Engineer: The target is a cytochrome c from Burkholderiaceae, possibly one domain of it, and the binder is an 84-residue minibinder.

Target sequence: MNALSRLVRTLRQHGLPILLLACGAASARAQTIDNARALQNYTLNCMGCHSPTGAGVAGKIPPLRHALGYFMHLPQGREFAVRVPGASNSALDDSELAEVVNWLLISYNREELPADFRPYTAEEVARLRRPALAEVAQRRAHLVEMLHRQGITDVKPSY

Starting binder: SENLKKLAELRREYTAALRAQSRARLRAKIQKVLEASAGNGNLDDVMQQLQKVIKAEMRVLKAELRAAKQLFAEVREEIKAEEQ

Computed backbone of the complex, before any changes:
């Protein structure tokens, strides 16, 4: 038996992941309500960069907690939030992205949101999400300047 | 050589499968944490626990990828020897 054939046998013994469909035991995974799916998707798609608290990384990754909600005071801010490459290019579909962003806004930004805040819908995300922004830091700083002119001064252009 | 090309293709497929399995394990572990935390209330503690889960899974995946790299390198040398 040649080396390639031995390798194939070895990979089978070590449980090469197979395209076996989970059998039809479609477990009714009762995720507890709307927040569980958003939390799972934040963890899988966002937390690695933005941290468990949404604080980001100073000088590298902007904060989401107590920061993103200010941008909801501007139509351009609502567009920005879904056009950043981490959101625009993520594997999440438009409905899933809307859920994660809404969860972030409500859970981490309650105090910063406009009183009349309207949650994203999948349809709005679909309209706004693409193309991904190229100059994210410059766009964010410009939006912060616009917010400052409106008297919203607790958000900083640098992070 | 044809066998080296087949080896390279198998390596890509196997490493892609390892990453897919890692993501599936991670998804299941996240679900368990969220289920155990239902009604527990403290979001910050849950999110910290989830970060630990991710870090642990990344260490496992890194080890699996390292072992695969070594295995495929050894087989590559064996194929070269067989083709002498």
């Amino acid at each position: 038996m040649n080396a390639l054939s031995r390798l194939v046998r070895t990979l089978r013994q070590h449980g090469l992941p197979i395209l076996l469909l989970a059998c039809g035991a479609a477990s009714a995974r009762a995720q507890t309500i709307d927040n569980a799916r958003a939390l799972q998707n934040y963890t899988l798609n966002c937390m690695g960069c933005h941290s468990p608290t949404g604080a980001g990384v100073a000088g590298k990754i902007p904060p989401l907690r107590h920061a993103l909600g200010y941008f909801m005071h501007l139509p351009q801010g609502r567009e920005f939030a879904v056009r950043v490459p981490g959101a625009s290019n993520s594997a999440l579909d438009d409905s899933e992205l809307a859920e994660v962003v809404n969860w972030l806004l409500i859970s981490y930004n309650r105090e910063e949101l406009p009183a009349d805040f309207r949650p994203y819908t999948a349809e709005e995300v679909a309209r706004l999400r693409r193309p991904a922004l190229a100059e994210v830091a410059q766009r964010r700083a410009h939006l912060v300047e616009m917010l400052h002119r409106q008297g919203i001064t607790d958000v900083k252009p640098s992070y | 050589s044809e066998n080296l090309k087949k080896l390279a293709e198998l390596r890509r497929e196997y490493t892609a499968a390892l990453r897919a399995q890692s993501r599936a394990r991670l998804r299941a572990k996240i679900q368990k944490v969220l289920e155990a935390s239902a009604g527990n209330g403290n979001l910050d503690d849950v999110m910290q626990q989830l970060q630990k889960v991710i870090k642990a899974e990344m260490r496992v995946l890194k080890a699996e990828l390292r072992a695969a790299k070594q295995l495929f390198a050894e087989v590559r040398e064996e194929i070269k020897a067989e083709e002498q």

Where does the binder sit?

Analyst: All structures and binding effects here are computed, not measured. The site centres on the target helix carrying Leu39, Tyr42, Thr43 and Met47, with Pro52, Arg65 and Trp103 nearby. The binder's two helices cover this largely hydrophobic patch and also meet the target's N-terminal stretch, from Asn2 to Pro17.

Engineer: Tag the N3S variant against the start: better, worse or tie.

Analyst: A predicted tie. Binder Asn3, early in the first helix, only grazes target Leu4, and the smaller serine does the same. The start remains the running best.

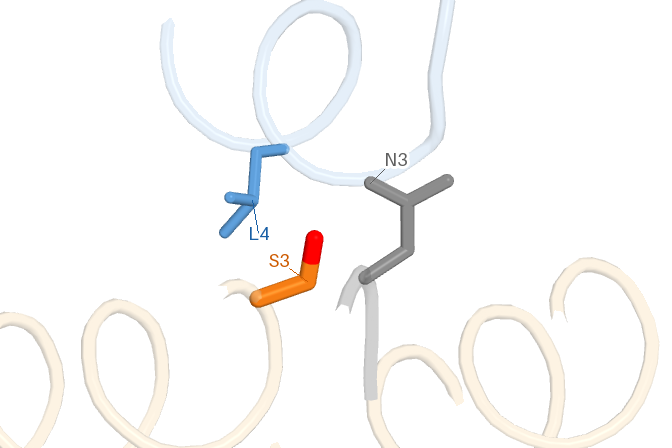
N3S beside target Leu4, with the old side chain gray, the new one orange and the target's residues blue. Dashes in these pictures mark polar contacts in a single prediction; the description keeps to bonds found in a majority of the models.

Engineer: So if I introduce Q51Y, does binding go down?

Analyst: No, predicted binding goes up. Binder Gln51, in the second helix, rests against target Met47 and Pro52, and tyrosine keeps both partners. Its ring probably offers these nonpolar residues a better surface than an amide does. Q51Y is carried forward.

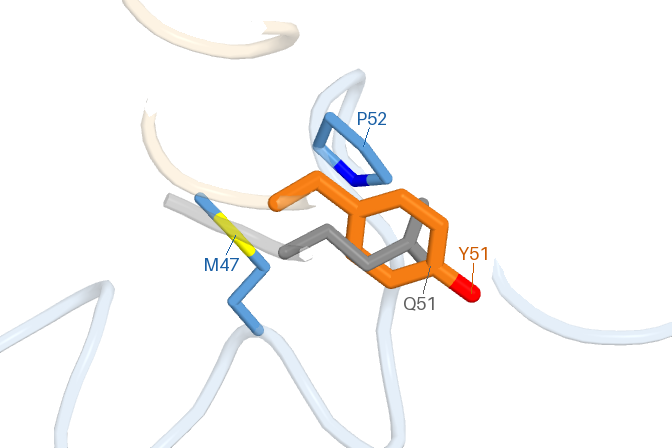
Q51Y with target Met47 and Pro52.

Engineer: Would E82I help or hurt the interaction?

Analyst: Neither, in the prediction. Binder Glu82, near the C-terminus, touches target Asn2 and hydrogen-bonds to the backbone of Ala3. Isoleucine loses both contacts, and binder Glu78 loses its salt bridge to target Arg6, which suggests these polar links are dispensable. The running best stays.

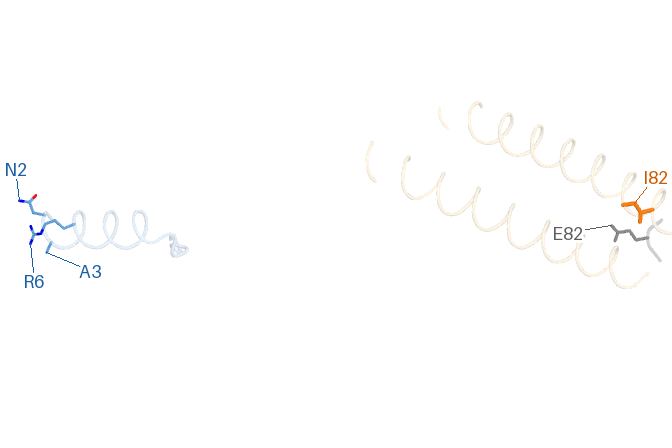
E82I with target Asn2, Ala3 and Arg6.

Engineer: Does L34M weaken binding?

Analyst: Yes, it is predicted to. Binder Leu34, in the first helix, lies against target Ala36 and Leu39. Methionine keeps those and reaches Gln40 too, so the contacts alone don't explain the drop. Branched leucine may fit better than a flexible chain, and it stays.

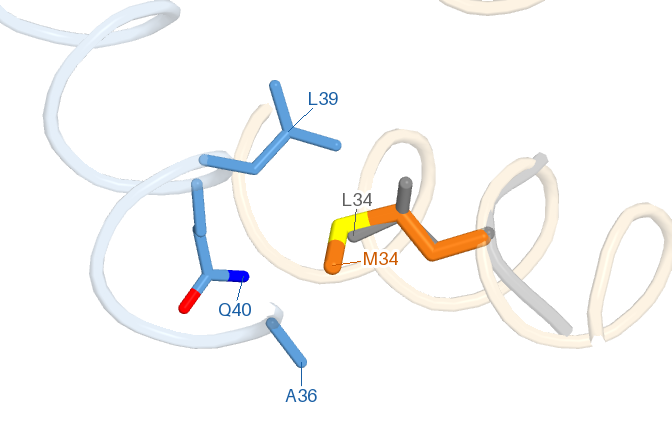
L34M with target Ala36, Leu39 and Gln40.

Engineer: What happens to affinity when M47L is introduced into the binder?

Analyst: Predicted affinity falls sharply. Binder Met47, in the second helix, nestles among target Leu39, Tyr42, Pro52 and Trp103. With leucine, the binder cannot be placed reliably. This partly aromatic pocket seems to need methionine's reach and flexibility, so the substitution is dropped.

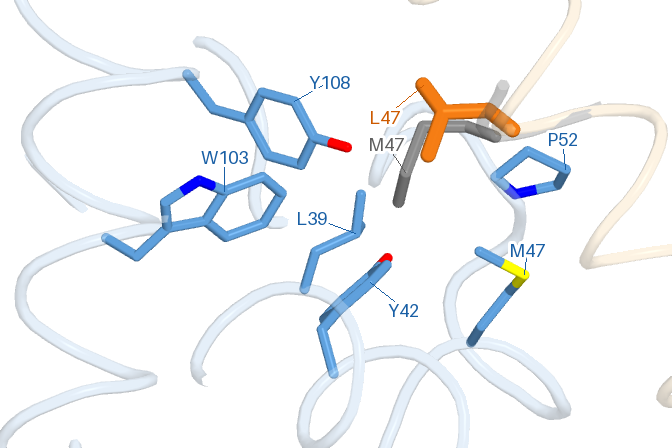
M47L with target Leu39, Tyr42, Pro52 and Trp103.

Engineer: After N3K, does the binder attach better than before?

Analyst: No, it is expected to attach about as before. In the running best, binder Asn3 leans on target Leu4, while lysine merely brushes Asn2 and Leu4. Like serine, it makes little difference and is not kept.

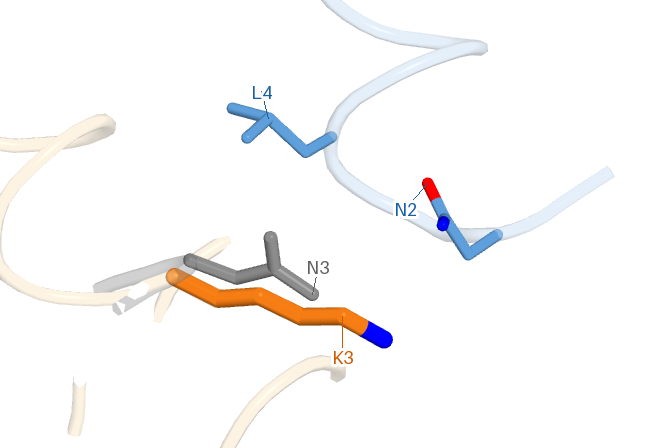
N3K with target Asn2 and Leu4.

Engineer: Is L71F better, worse or a tie?

Analyst: A computed tie. Binder Leu71, in the second helix, contacts target Leu7. The larger phenylalanine adds target Thr10, but binder Leu10 loses target Leu11, so gain and loss may cancel. Leucine stays.

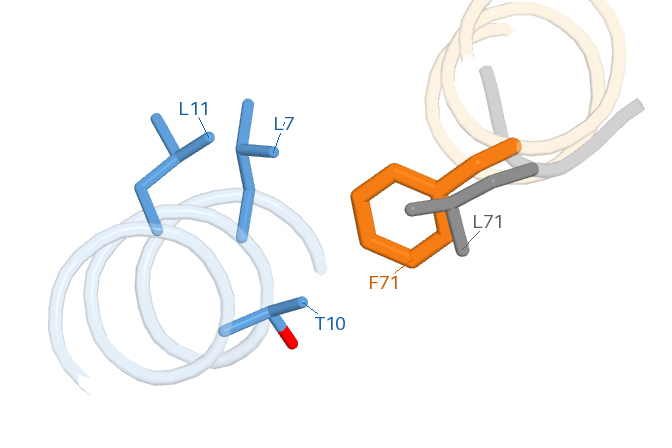
L71F with target Leu7, Thr10 and Leu11.

Engineer: If I introduce E35A/S37N/K55Q, does binding go down?

Analyst: No, modelled binding goes up, and this becomes the running best. Binder positions 35 and 37 in the first helix and 55 in the second make no lasting target contact, before or after. Elsewhere, binder Leu10 gains target Ile18, while binder Arg27 loses its hydrogen bonds to target Gln40. That doesn't clearly explain the gain, and no single substitution can be credited.

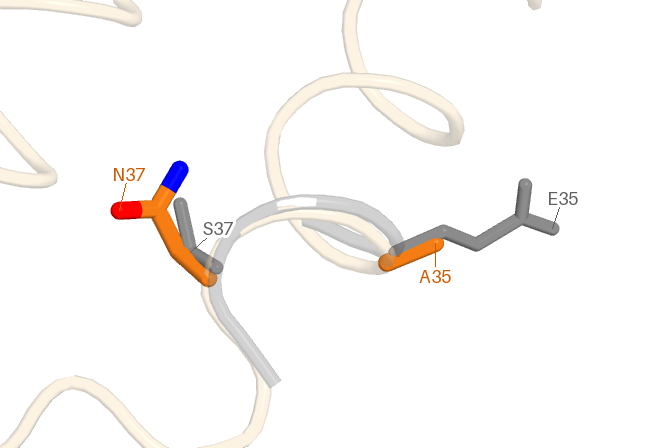
E35A and S37N, with no target residue close enough to draw.

Engineer: Would Q31M/L50H/Y51F help or hurt?

Analyst: Hurt, and badly, by the prediction. Binder Gln31 skims target Gln40, binder Leu50 skims target Thr43 and Met47, and binder Tyr51 covers target Met47 and Pro52. The variant has no dependable docked arrangement and is dropped. A polar histidine beside the hydrophobic patch could be responsible, but the three effects can't be separated.

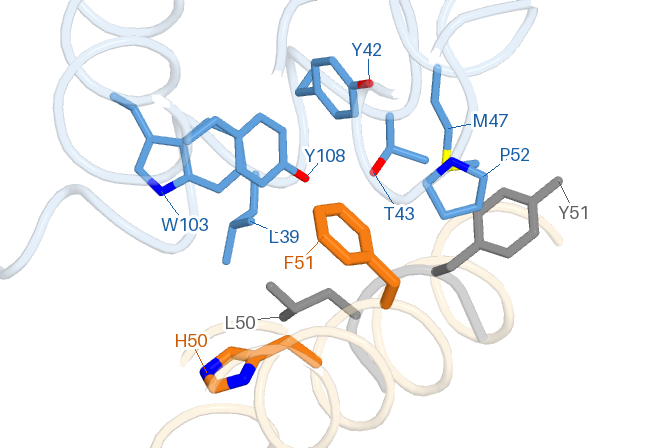
Y51F and L50H with target Thr43, Met47, Pro52 and their neighbours.

Engineer: Does G41K weaken binding?

Analyst: No, it strengthens predicted binding. Binder position 41 lies in the loop between the helices, where neither glycine nor lysine holds on to the target. However, binder Leu34 and Val46 gain target Ile33, and binder Ala38 gains target Thr32, while the contact with target Ile18 goes. Replacing a flexible glycine may settle the loop against the target. G41K joins the running best.

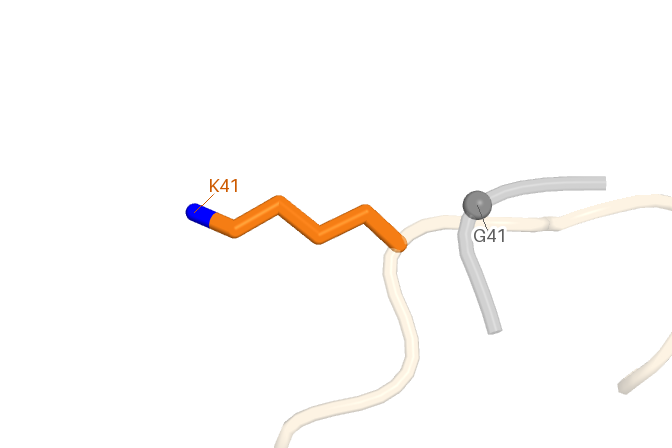
G41K, with no target residue close enough to draw.

Engineer: What happens to affinity with M47V?

Analyst: Computed affinity falls steeply. Valine at binder position 47 retains target Pro52 but loses Leu39, Tyr42 and Trp103, and binder Asp44 loses its salt bridge to target Arg65. As with leucine, a shorter, branched side chain apparently cannot fill the pocket. Methionine stays.

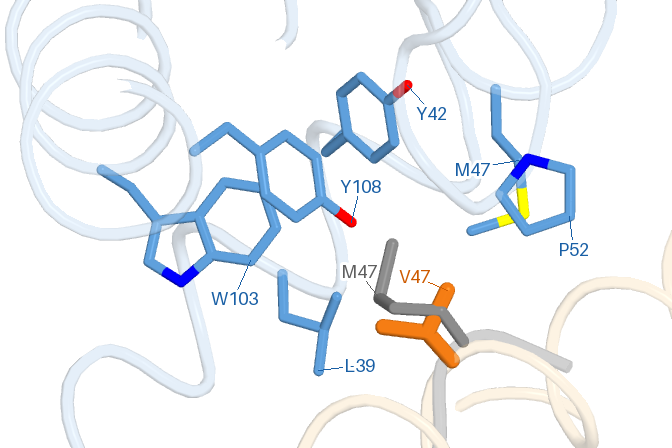
M47V with target Leu39, Tyr42, Pro52 and Trp103.

Engineer: Does the binder attach better after A38Q/N40V/D44W?

Analyst: No, it is predicted to attach far less well. In the binder's loop, Ala38 meets target Gln31 and Thr32, and Asn40 grazes target Ile33. Binder Asp44, in the second helix, pairs with target Arg65. The variant finds no convincing placement and is dropped. Losing the charge pair or crowding the loop could each contribute.

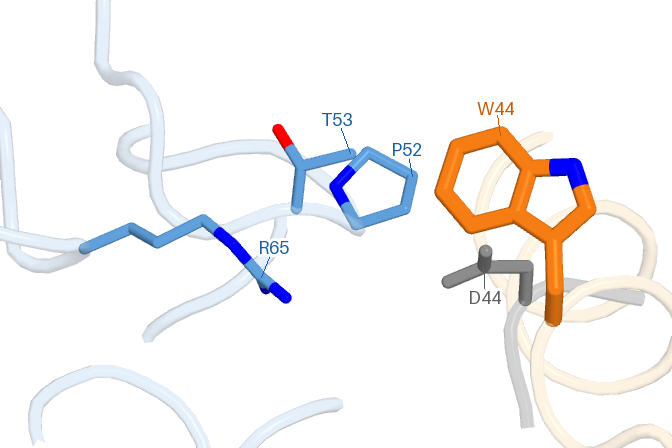
D44W with target Pro52, Thr53 and Arg65.

Engineer: Tag L50R: better, worse or tie.

Analyst: Far worse, as modelled. Binder Leu50, in the second helix, only lightly touches target Thr43 and Met47, yet arginine leaves no reliable complex. A long, charged side chain is probably hard to bury beside this patch. The running best stands.

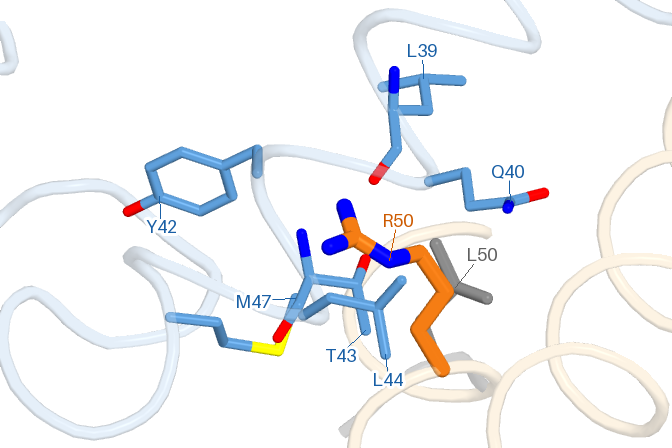
L50R laid onto the earlier design's pose, with target Leu39, Thr43, Met47 and their neighbours.

Engineer: So if I introduce R23H/L50F/E82H, does binding go down?

Analyst: Yes, predicted binding drops a long way. Binder Arg23, in the first helix, hydrogen-bonds to target Asn45 and the backbone of Leu44. Binder Leu50 borders target Thr43, and binder Glu82 holds the target's N-terminus. The variant's placement is too uncertain to read new contacts, and it is dropped. Since E82I is tolerated, suspicion falls on the lost arginine or the bulkier ring at position 50, though neither is isolated.

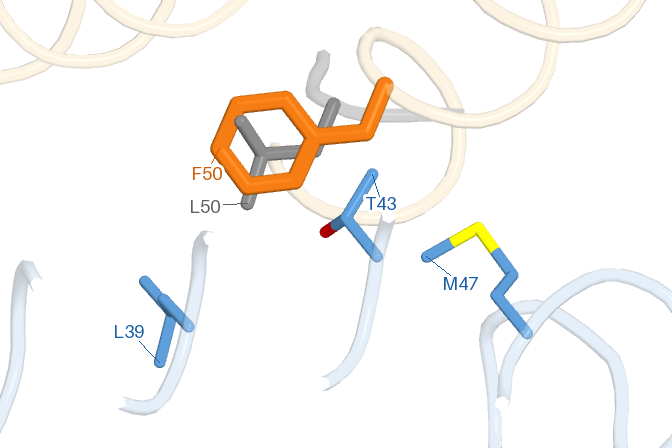
L50F with target Leu39, Thr43 and Met47.

Engineer: Would I54Y help or hurt?

Analyst: It is predicted to help. Binder Ile54, in the second helix, sits on target Thr43 and Met47. Tyrosine keeps both and extends to Gly48, where the lack of a side chain plausibly leaves room for a flat ring. Among other shifts, binder Glu82 gains a salt bridge to target Arg6. I54Y is carried forward.

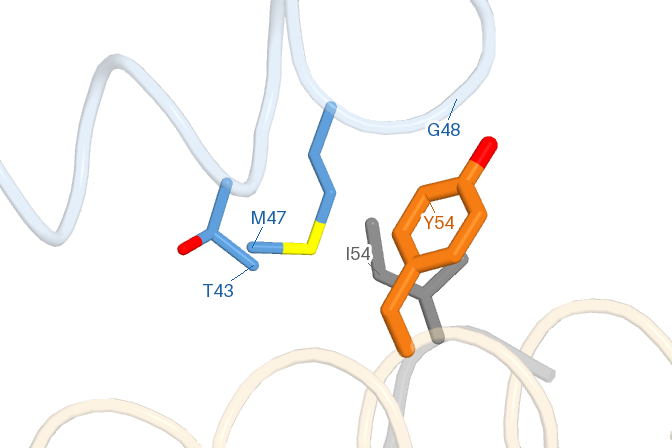
I54Y with target Thr43, Met47 and Gly48.

Engineer: Does Q48E weaken binding?

Analyst: No, computed binding looks unaffected. Binder Gln48, in the second helix, just reaches target Pro52 and Thr53, while glutamate makes no stable contact. A few distant contacts, with target Arg6, Leu16 and Pro17, also go without evident cost. The running best keeps glutamine.

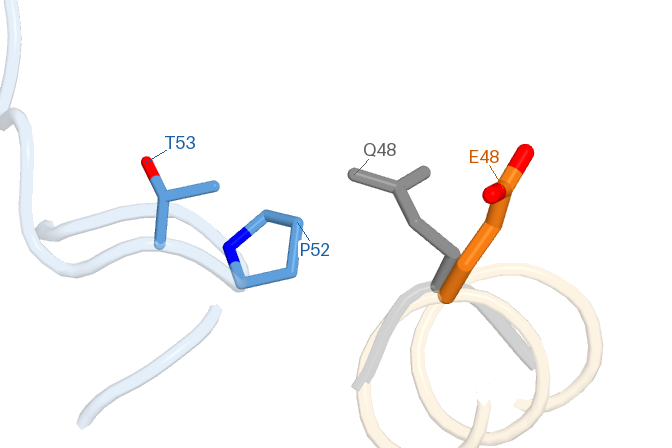
Q48E with target Pro52 and Thr53.

Engineer: What happens to affinity with L34A?

Analyst: Predicted affinity falls. Binder Leu34 now spans target Ile33, Ala36 and Leu39, whereas alanine reaches only Ile33. The lost hydrophobic packing is the likely cause, and leucine stays.

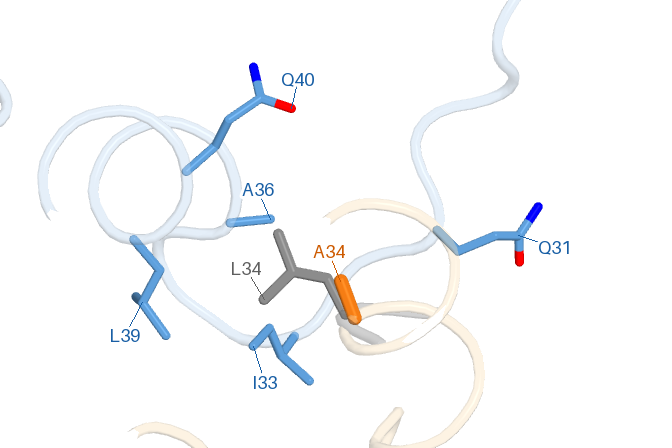
L34A with target Ile33, Ala36, Leu39 and their neighbours.

Engineer: After V46I/E78K/E82D, does the binder attach better?

Analyst: No, modelled attachment is about as before. In the binder's second helix, isoleucine preserves Val46's contact with target Ile33. Binder Glu78 and Glu82 both form salt bridges to target Arg6, and their replacements let go of the target, again suggesting that these links add little. The variant is not kept.

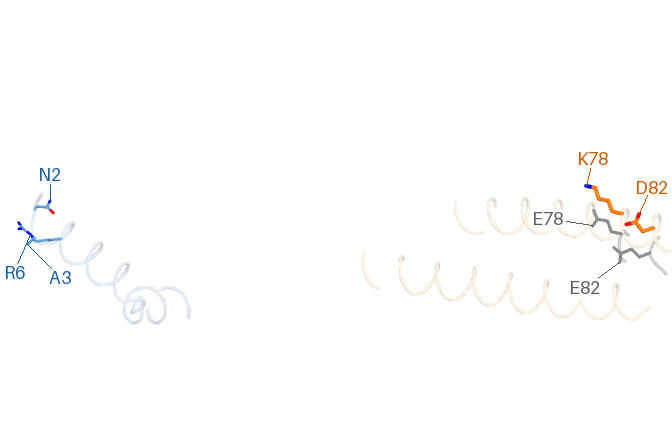
E82D and E78K with target Asn2, Ala3 and Arg6.

Engineer: Which design is best overall?

Analyst: The one carrying E35A/S37N/G41K/Q51Y/I54Y/K55Q. It ranks far above the start, with a confidently predicted interface.

Its sequence: SENLKKLAELRREYTAALRAQSRARLRAKIQKVLAANAGNKNLDDVMQQLYKVYQAEMRVLKAELRAAKQLFAEVREEIKAEEQ

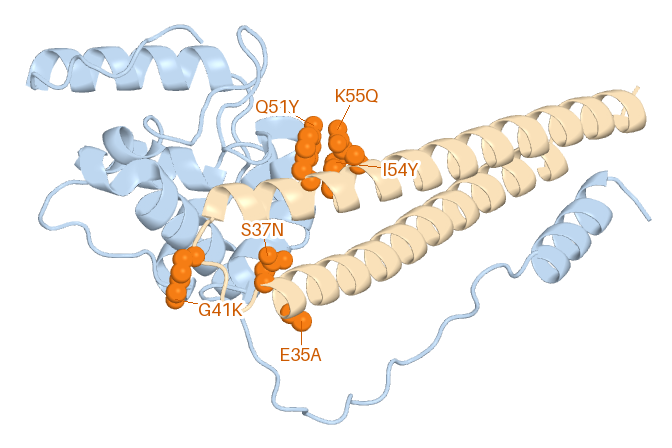
The whole final complex, with the target pale blue, the binder pale orange and the side chains that differ from the start as orange spheres.

Engineer: What does this target want from a binder?

Analyst: The predictions favor closely fitted nonpolar packing around its central patch. On the binder, that means methionine at 47 for the pocket by target Tyr42 and Trp103, leucine at 34 and 50, and tyrosines at 51 and 54 over target Met47. They also favor lysine over glycine at binder position 41, and E35A/S37N/K55Q as a group. Binder Arg23 and Asp44 supply polar contacts that look worth keeping, though each is changed only alongside other substitutions.

Binder positions 3, 48, 71, 78 and 82 tolerate the replacements tried, without gain. The predictions argue against shorter, branched residues at 47, alanine or methionine at 34, and arginine at 50, with less certain evidence against rings at that position.